# Fitting a minibinder to a charged protein surface

How does a small protein hold on to a surface that water already suits? This site on the Gene product 88 domain-containing protein mixes charged side chains with a few hydrophobic ones, beside polar loops. A binder must repay the cost of stripping water from every polar group it covers.

The target: MFTLASAKSQAGGISSRNSKMPGSSFALPPSKCATGGKLKDVAGSVCHKCYAVKSENMYPSVRKGWADNYLSATTLIANNPTQWAKAMSFQIDRHAIKNNENYHRWFDAGDLDSVEMLIAIVETCKQTPHIKHWLPTREASIVKAWRDAGGVEPDNLVIRLSSTMVGDKPRNAPNTSTVHKGADHVGHACPSTSDEHRLHRADKKANCGSCRACWDKTVGNVSYPLH

The starting binder: MTAAEREFMRVFESDVEDFVQELEADMNPDYDYDADDGGDGDDDAPPLTRAEVLRRAIIYILRQIERTDDPSLRALQRQYLARLIARFQ

Folding the sequences together gives this model.
């Protein structure tokens, strides 16, 4: 049996997005991203001048929280991945019921670290069948290795392969994401930065509002406007 | 009740009481890592009613029962649920 404190201590902690995005999220340090780390200095890449890297550098509490998540997750996944999935499932279910929301986003900062982490995330999704999970990732080789080994997405998980360069076409996968500049885009355009969404908030910040396209498997590509 | 059952129920009841207290405080998120906003304070959702607090507490306890394999522990958790409901009456 967990408490919130014991689950966070063992597996790392989830976070809330203050109604800007539905549900909870899990973050890792962007400084640990394999693909994102290679791209962060590449002009025209989606990782260039990454906001999450700026937050990691500017805010000691954010840097510590993400570093603790990385250490806890990688250590427990290596030693007892079933226990990691249980601790994450406890937190996700608890947050969902407390807030009357049934969504979870993986890696709103950072990215997949390994195939073993993906397996443990999939187990977490199976243990939280009431929750819709969204896993954005640029780690196409990890997803491919997992699929080649027989991995199958549970019905409540959407893995979205993200393109690496602004303006790129969607990756060759069932669910993808892109970043577009200007008005031209492929598929569903994320409305979070639109005036319609921002002007409903006192702080004028980007927000999902009623949009749930990122969690919807029937949506092939979600395209985010560059800002 | 065995020592193991007593410890399980101590942890379970402590977590549920924390969950209820969090709801009664009209929760703000613990963390917002949008680096510049300093504020997540435009969330004007109305305070939860006592009925809504009870509803979410019931759902949470039932979810914890679903995750518990031992029938004796499930029975103890159901007894706690009945006491919690009575407390809200």
């Amino acid at each position: 049996m967990f408490t919130l404190a014991s689950a966070k201590s063992q597996a790392g902690g989830i976070s809330s997005r203050n109604s800007k995005m539905p549900g909870s999220s899990f973050a890792l340090p962007p400084s640990k991203c394999a693909t994102g780390g290679k791209l962060k200095d590449v002009a025209g890449s989606v990782c260039h001048k990454c906001y999450a890297v700026k937050s990691e550098n500017m805010y000691p509490s954010v840097r510590k929280g993400w570093a603790d998540n990385y250490l806890s997750a990688t250590t427990l996944i290596a030693n007892n991945p079933t226990q990691w999935a249980k601790a994450m499932s406890f937190q996700i279910d608890r947050h969902a019921i407390k807030n009357n929301e049934n969504y979870h986003r993986w890696f709103d900062a950072g990215d997949l670290d390994s195939v073993e982490m993906l397996i443990a995330i999939v187990e977490t999704c199976k243990q939280t069948p009431h929750i819709k999970h969204w896993l954005p990732t640029r780690e196409a080789s990890i997803v491919k290795a997992w699929r080649d080994a027989g991995g199958v997405e549970p019905d409540n998980l959407v893995i979205r392969l993200s393109s690496t360069m602004v303006g790129d076409k969607p990756r060759n996968a069932p669910n993808t994401s892109t970043v577009h500049k200007g008005a031209d885009h492929v598929g569903h355009a994320c409305p979070s930065t639109s005036d319609e969404h921002r002007l409903h908030r006192a702080d004028k910040k980007a927000n999902c509002g009623s949009c749930r396209a990122c969690w919807d498997k029937t949506v092939g590509n979600v395209s985010y406007p560059l800002h | 009740m065995t020592a193991a059952e007593r410890e399980f129920m101590r942890v379970f009841e402590s977590d549920v009481e924390d969950f209820v207290q969090e709801l009664e405080a009209d929760m703000n998120p613990d963390y917002d890592y949008d680096a510049d906003d300093g504020g997540d304070g435009d969330d004007d959702a109305p305070p939860l009613t006592r009925a809504e607090v009870l509803r979410r507490a019931i759902i949470y306890i039932l979810r914890q029962i679903e995750r518990t394999d031992d029938p004796s522990l499930r029975a103890l958790q159901r007894q706690y649920l009945a006491r919690l409901i009575a407390r809200f009456q």

The binder has 89 residues and meets the target with two helices and the acidic loop between them. Nothing here is measured in a lab: every structure and outcome is computed. Each step mutates the running best, initially the starting binder.

## 1. D36E+D40L+E66D

In the binder's loop, Asp36 makes a backbone hydrogen bond to target Tyr51 and Asp40 grazes target Asn18. Glu66, on binder helix 2, has no steady partner. Before ordering this variant, should we expect better or worse binding?

Worse; predicted binding drops. None of the new residues holds a contact, and binder Asp32 loses its hydrogen bond to target Asn18. The loop may be unsettled, though no single mutation can be blamed.

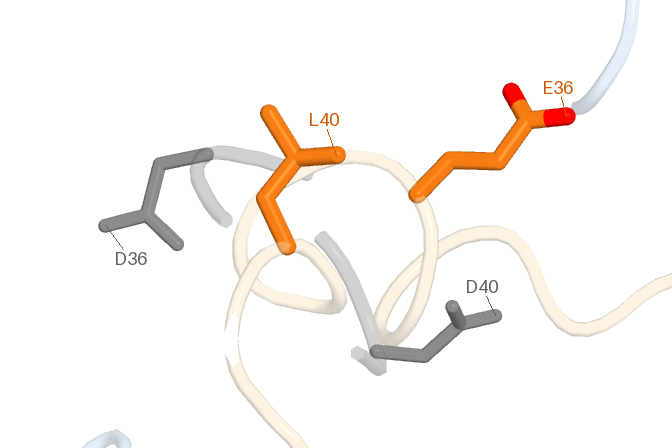
D36E+D40L, with old side chains gray and new ones orange; target residues, blue in these close-ups, are here too distant to draw. In every panel, a dashed line is a polar contact in that particular model; the discussion ignores those that don't recur across predictions.

## 2. D32H+D34Q+G39E

Along the binder's loop, Asp32 hydrogen-bonds to target Asn18, Asp34 forms salt bridges with target Arg17 and Lys20, and Gly39 brushes target Lys205. Tighter or looser after these mutations?

Tighter, in prediction, and this becomes the running best. His32 and Gln34 make no lasting contact, but Glu39 takes over target Asn18 and Lys20. The pose shifts, adding contacts with target Ser15, Ser19 and Asn100. Redistributing the charge may let the loop settle more comfortably.

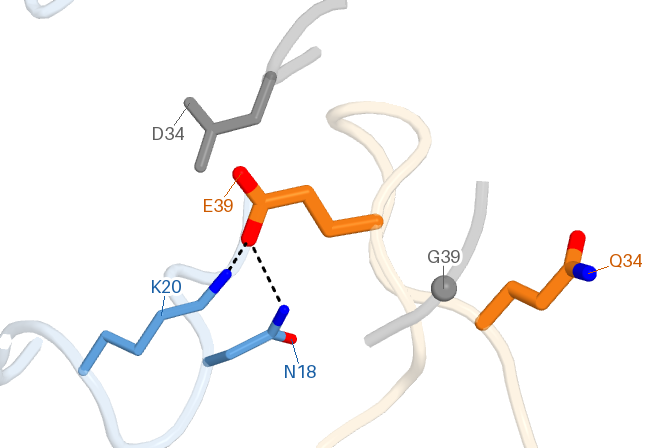
G39E+D34Q, with target Asn18 and Lys20.

## 3. L23Y

Leu23, on binder helix 1, rests against target Lys98. Does tyrosine cost us anything?

Yes, a great deal of predicted binding is lost. Tyr23 keeps that contact and adds a hydrogen bond to the lysine's backbone, but the pose shifts and binder Asp15 leaves target Phe90. The ring probably needs more room than this position offers.

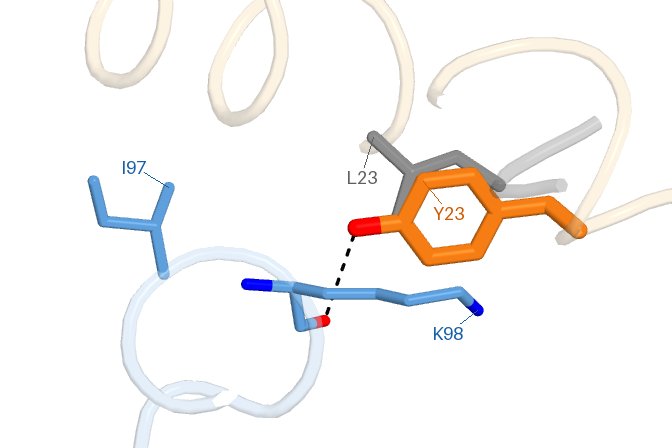
L23Y, with target Ile97 and Lys98.

## 4. E39G+D43P

Binder Glu39 pairs with target Asn18 and Lys20, while Asp43, further along the loop, has no regular partner. Is this change an improvement or a liability?

It improves computed binding, and both mutations carry forward. Gly39 only skims target Ser16 and Arg17, Pro43 lies against target Ser19, and binder Asp37 gains contacts with target Ser15 and Ser16. Glycine permits turns and proline restricts the backbone, so a better loop shape may outweigh the lost salt bridge.

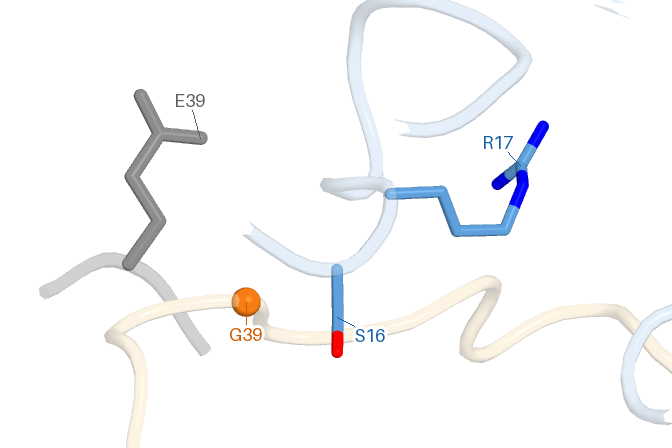
E39G, with target Ser16 and Arg17.

## 5. F19W+E52I

Phe19, on binder helix 1, sits against target Arg94, Ile97 and Lys98. Glu52, on helix 2, just reaches target Asn100. Does this variant give the target a stronger partner?

No, it is predicted to be a far weaker one. Trp19 keeps those neighbours and hydrogen-bonds to the backbone of target Arg94, Ile52 holds nothing, and several loop contacts go. The larger ring may crowd the interface, but its effect cannot be separated from that of E52I.

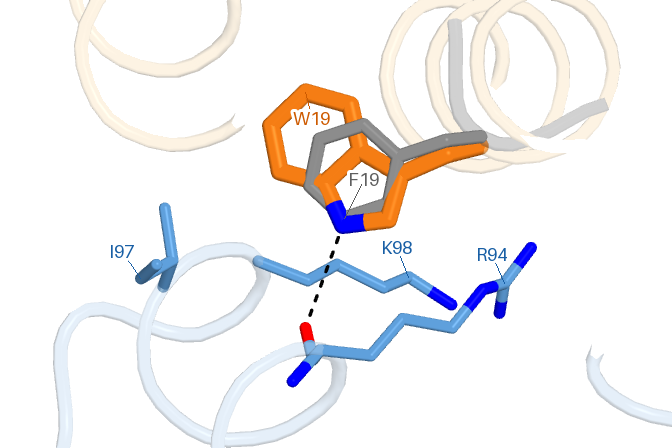
F19W, with target Arg94, Ile97 and Lys98.

## 6. Q34D

Gln34, in the binder's loop, has no stable target contact. Does restoring the original aspartate compromise binding?

Yes, modelled binding suffers. Asp34 does not recover its earlier salt bridges, and binder Asp37 lets go of target Ser15 and Ser16. Extra charge in an already acidic loop may reshape it through repulsion.

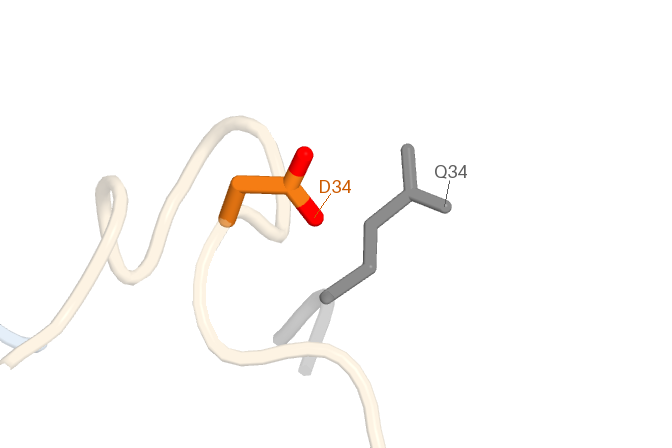
Q34D, with no target residue near enough to draw.

## 7. Y60H

Tyr60, on binder helix 2, lies across target Arg94 and Ile97. If we order the histidine variant, should we expect better or worse binding?

Worse, by the prediction. His60 retains target Arg94 but loses Ile97, and some loop contacts disappear too. A smaller, more polar ring probably covers this hydrophobic spot less well.

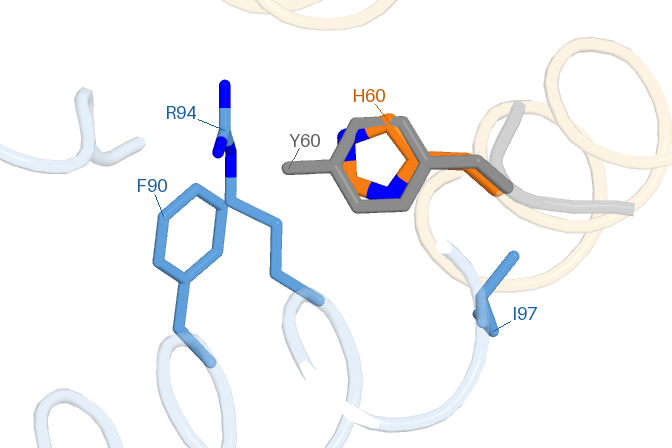
Y60H, with target Phe90, Arg94 and Ile97.

## 8. D44A+R63F

Arg63, on binder helix 2, forms a salt bridge with target Asp93 and leans on target Ile97 and His130. The loop's Asp44 grazes target His200. Will the hold tighten or loosen?

It is predicted to loosen. Phe63 touches target Asp93 and Ile97, while Ala44 has no steady contact. Placing an uncharged ring beside a carboxylate is a plausible cause, although the two mutations are not separated.

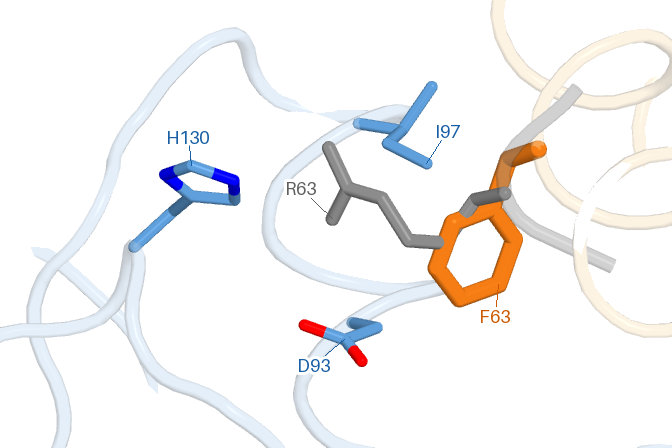
R63F, with target Asp93, Ile97 and His130.

## 9. D40T

Binder Asp40 now nestles against target Asn18 and hydrogen-bonds to target Ser19, including its backbone. Is there a price for threonine?

Yes, computed binding falls. Thr40 only brushes target Ser16, Ser19 and Asn99, and binder Asp37 loses contacts, though binder Gly41 gains a hydrogen bond. A carboxylate in this stretch may help position the loop.

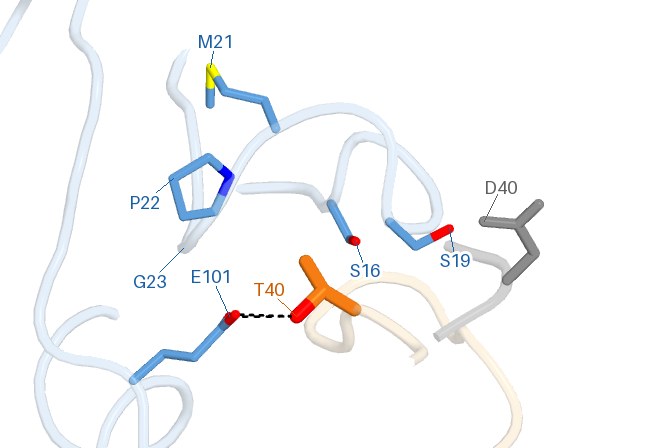
D40T, with target residues including Ser16, Ser19 and Glu101.

## 10. D42L+R67K

The binder's Asp42 touches target Arg17. Its Arg67, on helix 2, meets target Ser89, pairs with Asp93 and hydrogen-bonds to the backbone of Gln127. Do these mutations help, or are they a liability?

They are a predicted liability. Lys67 keeps only the salt bridge, Leu42 scarcely reaches target Ser19, and binder Gly41 loses backbone hydrogen bonds. Lysine preserves arginine's charge without its broad hydrogen-bonding tip, which may matter, as may the disturbed loop.

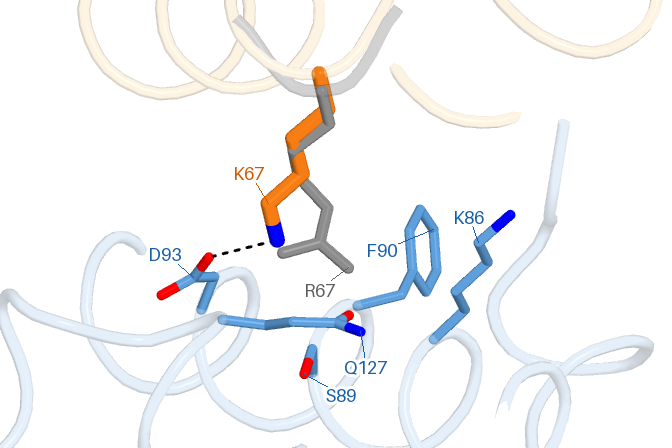
R67K, with target residues including Ser89, Asp93 and Gln127.

## 11. F8H

Phe8, on binder helix 1, lies against target Met1. Does histidine make a stronger partner?

No, an equivalent one in prediction, so the running best keeps Phe8. His8 touches the same methionine, suggesting that either ring can supply this contact.

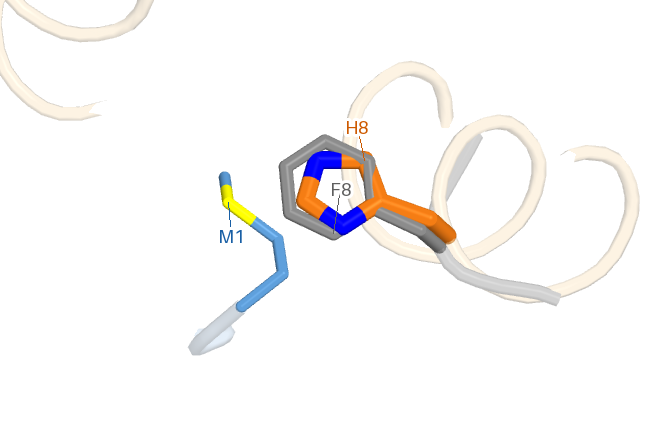
F8H, with target Met1.

## 12. D40S

Binder Asp40 still engages target Asn18 and Ser19. Does serine compromise binding relative to the running best?

Yes, binding is expected to weaken. The backbone of Ser40 hydrogen-bonds to target Asn99, and neighbouring loop residues trade target Ser15 and Ser16 for His95, Lys98 and Asn99. As with threonine, a hydroxyl seems a poor substitute for the charge, despite the new bonds.

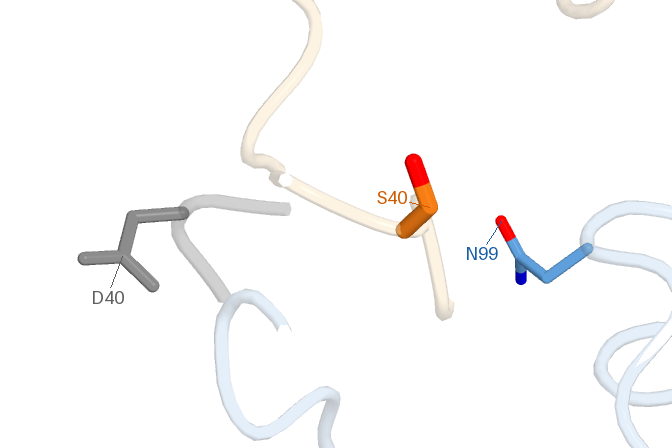
D40S, with target Asn99.

## 13. D26M

Asp26, on binder helix 1, makes only glancing contact with target Lys98. Would ordering the methionine variant be likely to bring better or worse binding?

Better; predicted binding improves, and this becomes the running best. Met26 settles against target Lys98. The loop rearranges too: binder Asp37 releases target Ser15 and Ser16, while binder Asp40 gains a salt bridge to that same lysine. Lysine has a hydrocarbon stem below its charged tip, and methionine probably suits that stem.

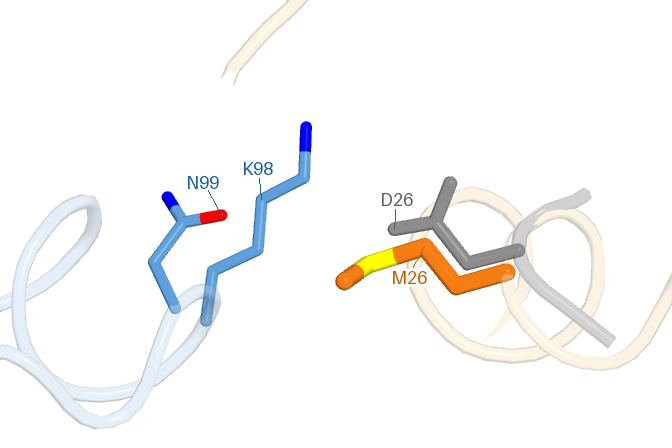
D26M, with target Lys98 and Asn99.

## 14. G39D+D42G+D44G

The backbones of binder Gly39 and Asp42 hydrogen-bond to target Ser16 and Ser19 respectively, and binder Asp44 bonds to the backbone of target Ala202. Tighter or looser?

Neither, really, in the computed result, and the running best stays. Asp39 pairs with target Lys20, the new glycines make little contact, and binder Asp40 loses its salt bridge. Fresh packing by binder Tyr33, Ala35 and Asp36 may help offset the losses.

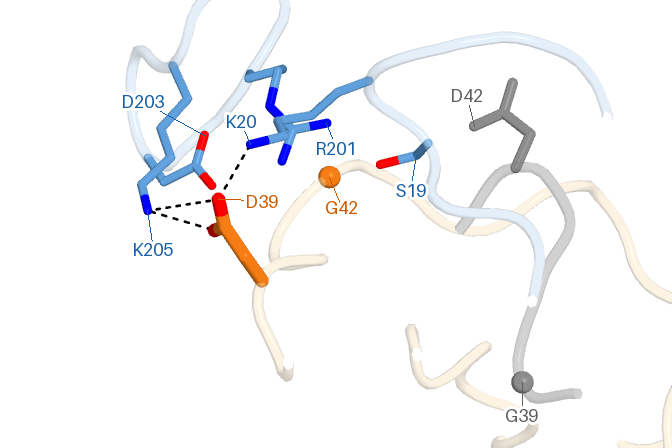
G39D+D42G, with target residues including Ser19, Lys20 and Arg201.

## 15. D15W+M26D+D40H

Asp15, on binder helix 1, touches target Thr3 and Phe90 and pairs with target Arg94. Binder Met26 covers target Lys98, and binder Asp40 engages target Ser16, His95, Lys98 and Asn99. Does replacing all three cost anything?

Yes, the predicted loss is large. Trp15 contacts target Met1, Phe2 and Phe90, while Asp26 and His40 hardly touch the target. Losing salt bridges along with the methionine's packing probably contributes, but we cannot apportion the damage.

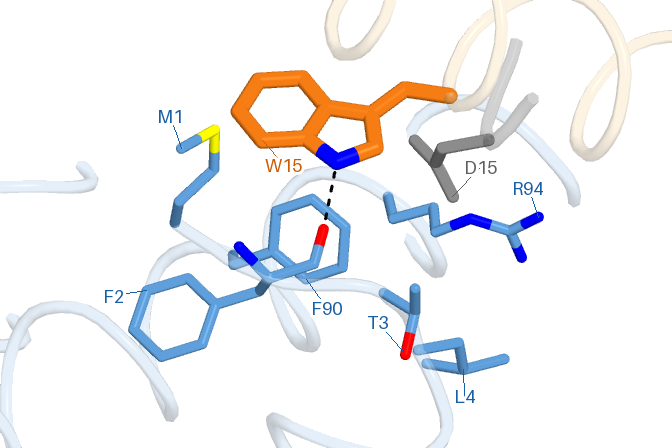
D15W, with target residues including Met1, Phe2, Phe90 and Arg94.

## 16. D18Y

Asp18, on binder helix 1, only skirts target Arg94. Is tyrosine an asset or a liability?

A severe liability, as modelled. Tyr18 meets target Leu4, Ala5 and Lys8, and the binder adopts a different pose. The ring may not fit the previous arrangement, so a residue with little contact is not necessarily free to change.

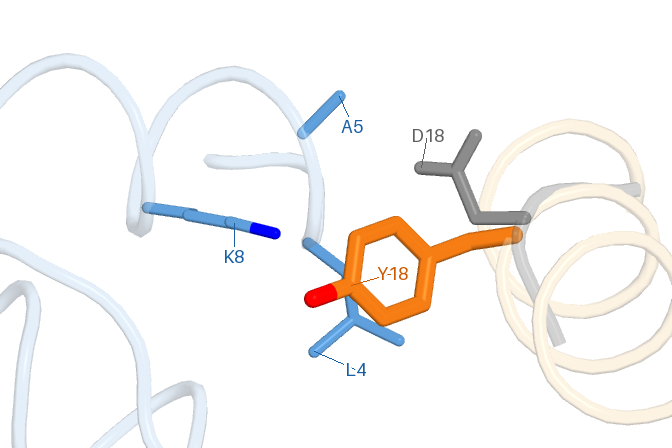
D18Y, with target Leu4, Ala5 and Lys8.

## 17. Y33Q+Y60V+R67Y

Binder Tyr33 now has no steady partner. On helix 2, Tyr60 spans target Arg94 and Ile97, and Arg67 touches target Ser89 and pairs with Asp93. Does the target get a stronger partner here?

No, a weaker one is predicted. Gln33 stays unengaged, Val60 reaches only target Ile97, and Tyr67 replaces the salt bridge with a hydrogen bond. Reduced coverage and lost charge pairing could both contribute.

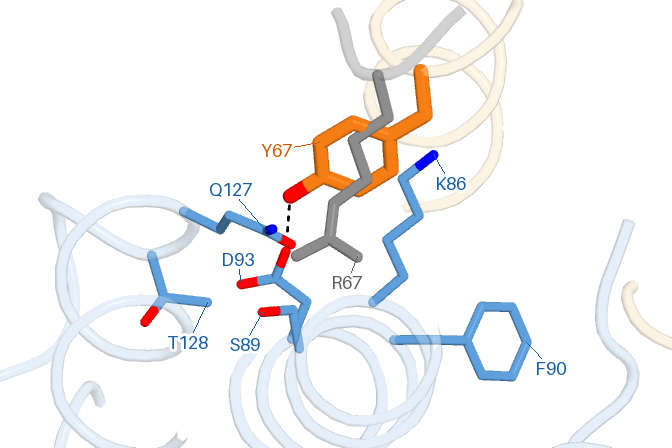
R67Y, with target residues including Ser89, Asp93 and Gln127.

## 18. D37E+G38D+D40G

Binder Asp37 and Gly38 lack stable contacts, whereas Asp40 hydrogen-bonds to target His95 and Asn99 and pairs with target Lys98. Do these mutations compromise binding?

No, predicted binding matches the running best, which is retained. Glu37 is unengaged, and Asp38 and Gly40 merely skim the surface. The contacts do not explain this tolerance, though Asp38 may supply the nearby charge that the threonine and serine variants leave unreplaced.

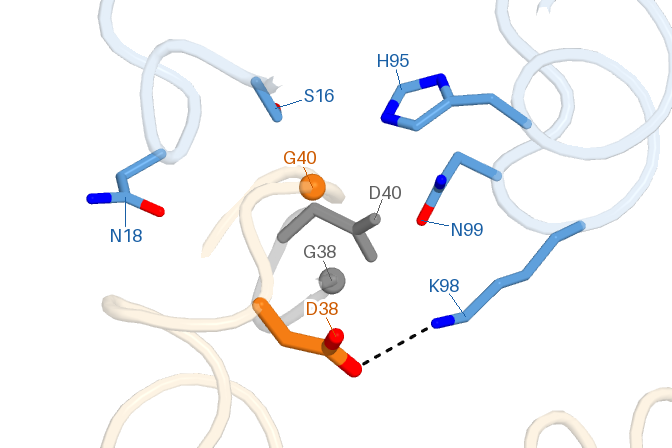
G38D+D40G, with target Ser16, Asn18, His95, Lys98 and Asn99.

## What this target wants

The overall best comes from step 13. It carries D26M+D32H+D34Q+D43P and is predicted to bind far better than the start, with a confidently modelled interface.

Its sequence: MTAAEREFMRVFESDVEDFVQELEAMMNPDYHYQADDGGDGDPDAPPLTRAEVLRRAIIYILRQIERTDDPSLRALQRQYLARLIARFQ

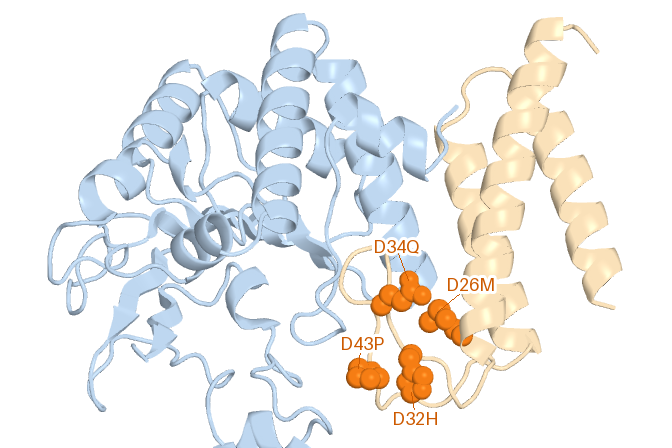
The final complex, with the target pale blue, the binder pale orange and side chains that differ from the start as orange spheres.

The predictions favor a binder that covers target Ile97 and the stems of target Arg94 and Lys98 with well-sized, largely nonpolar side chains: Phe19, Leu23, Met26, Ile59 and Tyr60. Complementary charges surround them, with binder Asp15 and Glu22 facing those basic residues and binder Arg63 and Arg67 facing target Asp93. Against target Met1, binder position 8 accepts phenylalanine or histidine.

In the binder's loop, the predictions favor glutamine over aspartate at 34, an acid at or near 40, and Pro43, tested only alongside the return of Gly39. Individual loop contacts appear exchangeable. They disfavor tyrosine at 18 or 23 and a smaller side chain at 60. With less certainty, because other mutations accompany them, they also disfavor tryptophan at 15 or 19 and replacing the arginines at 63 and 67.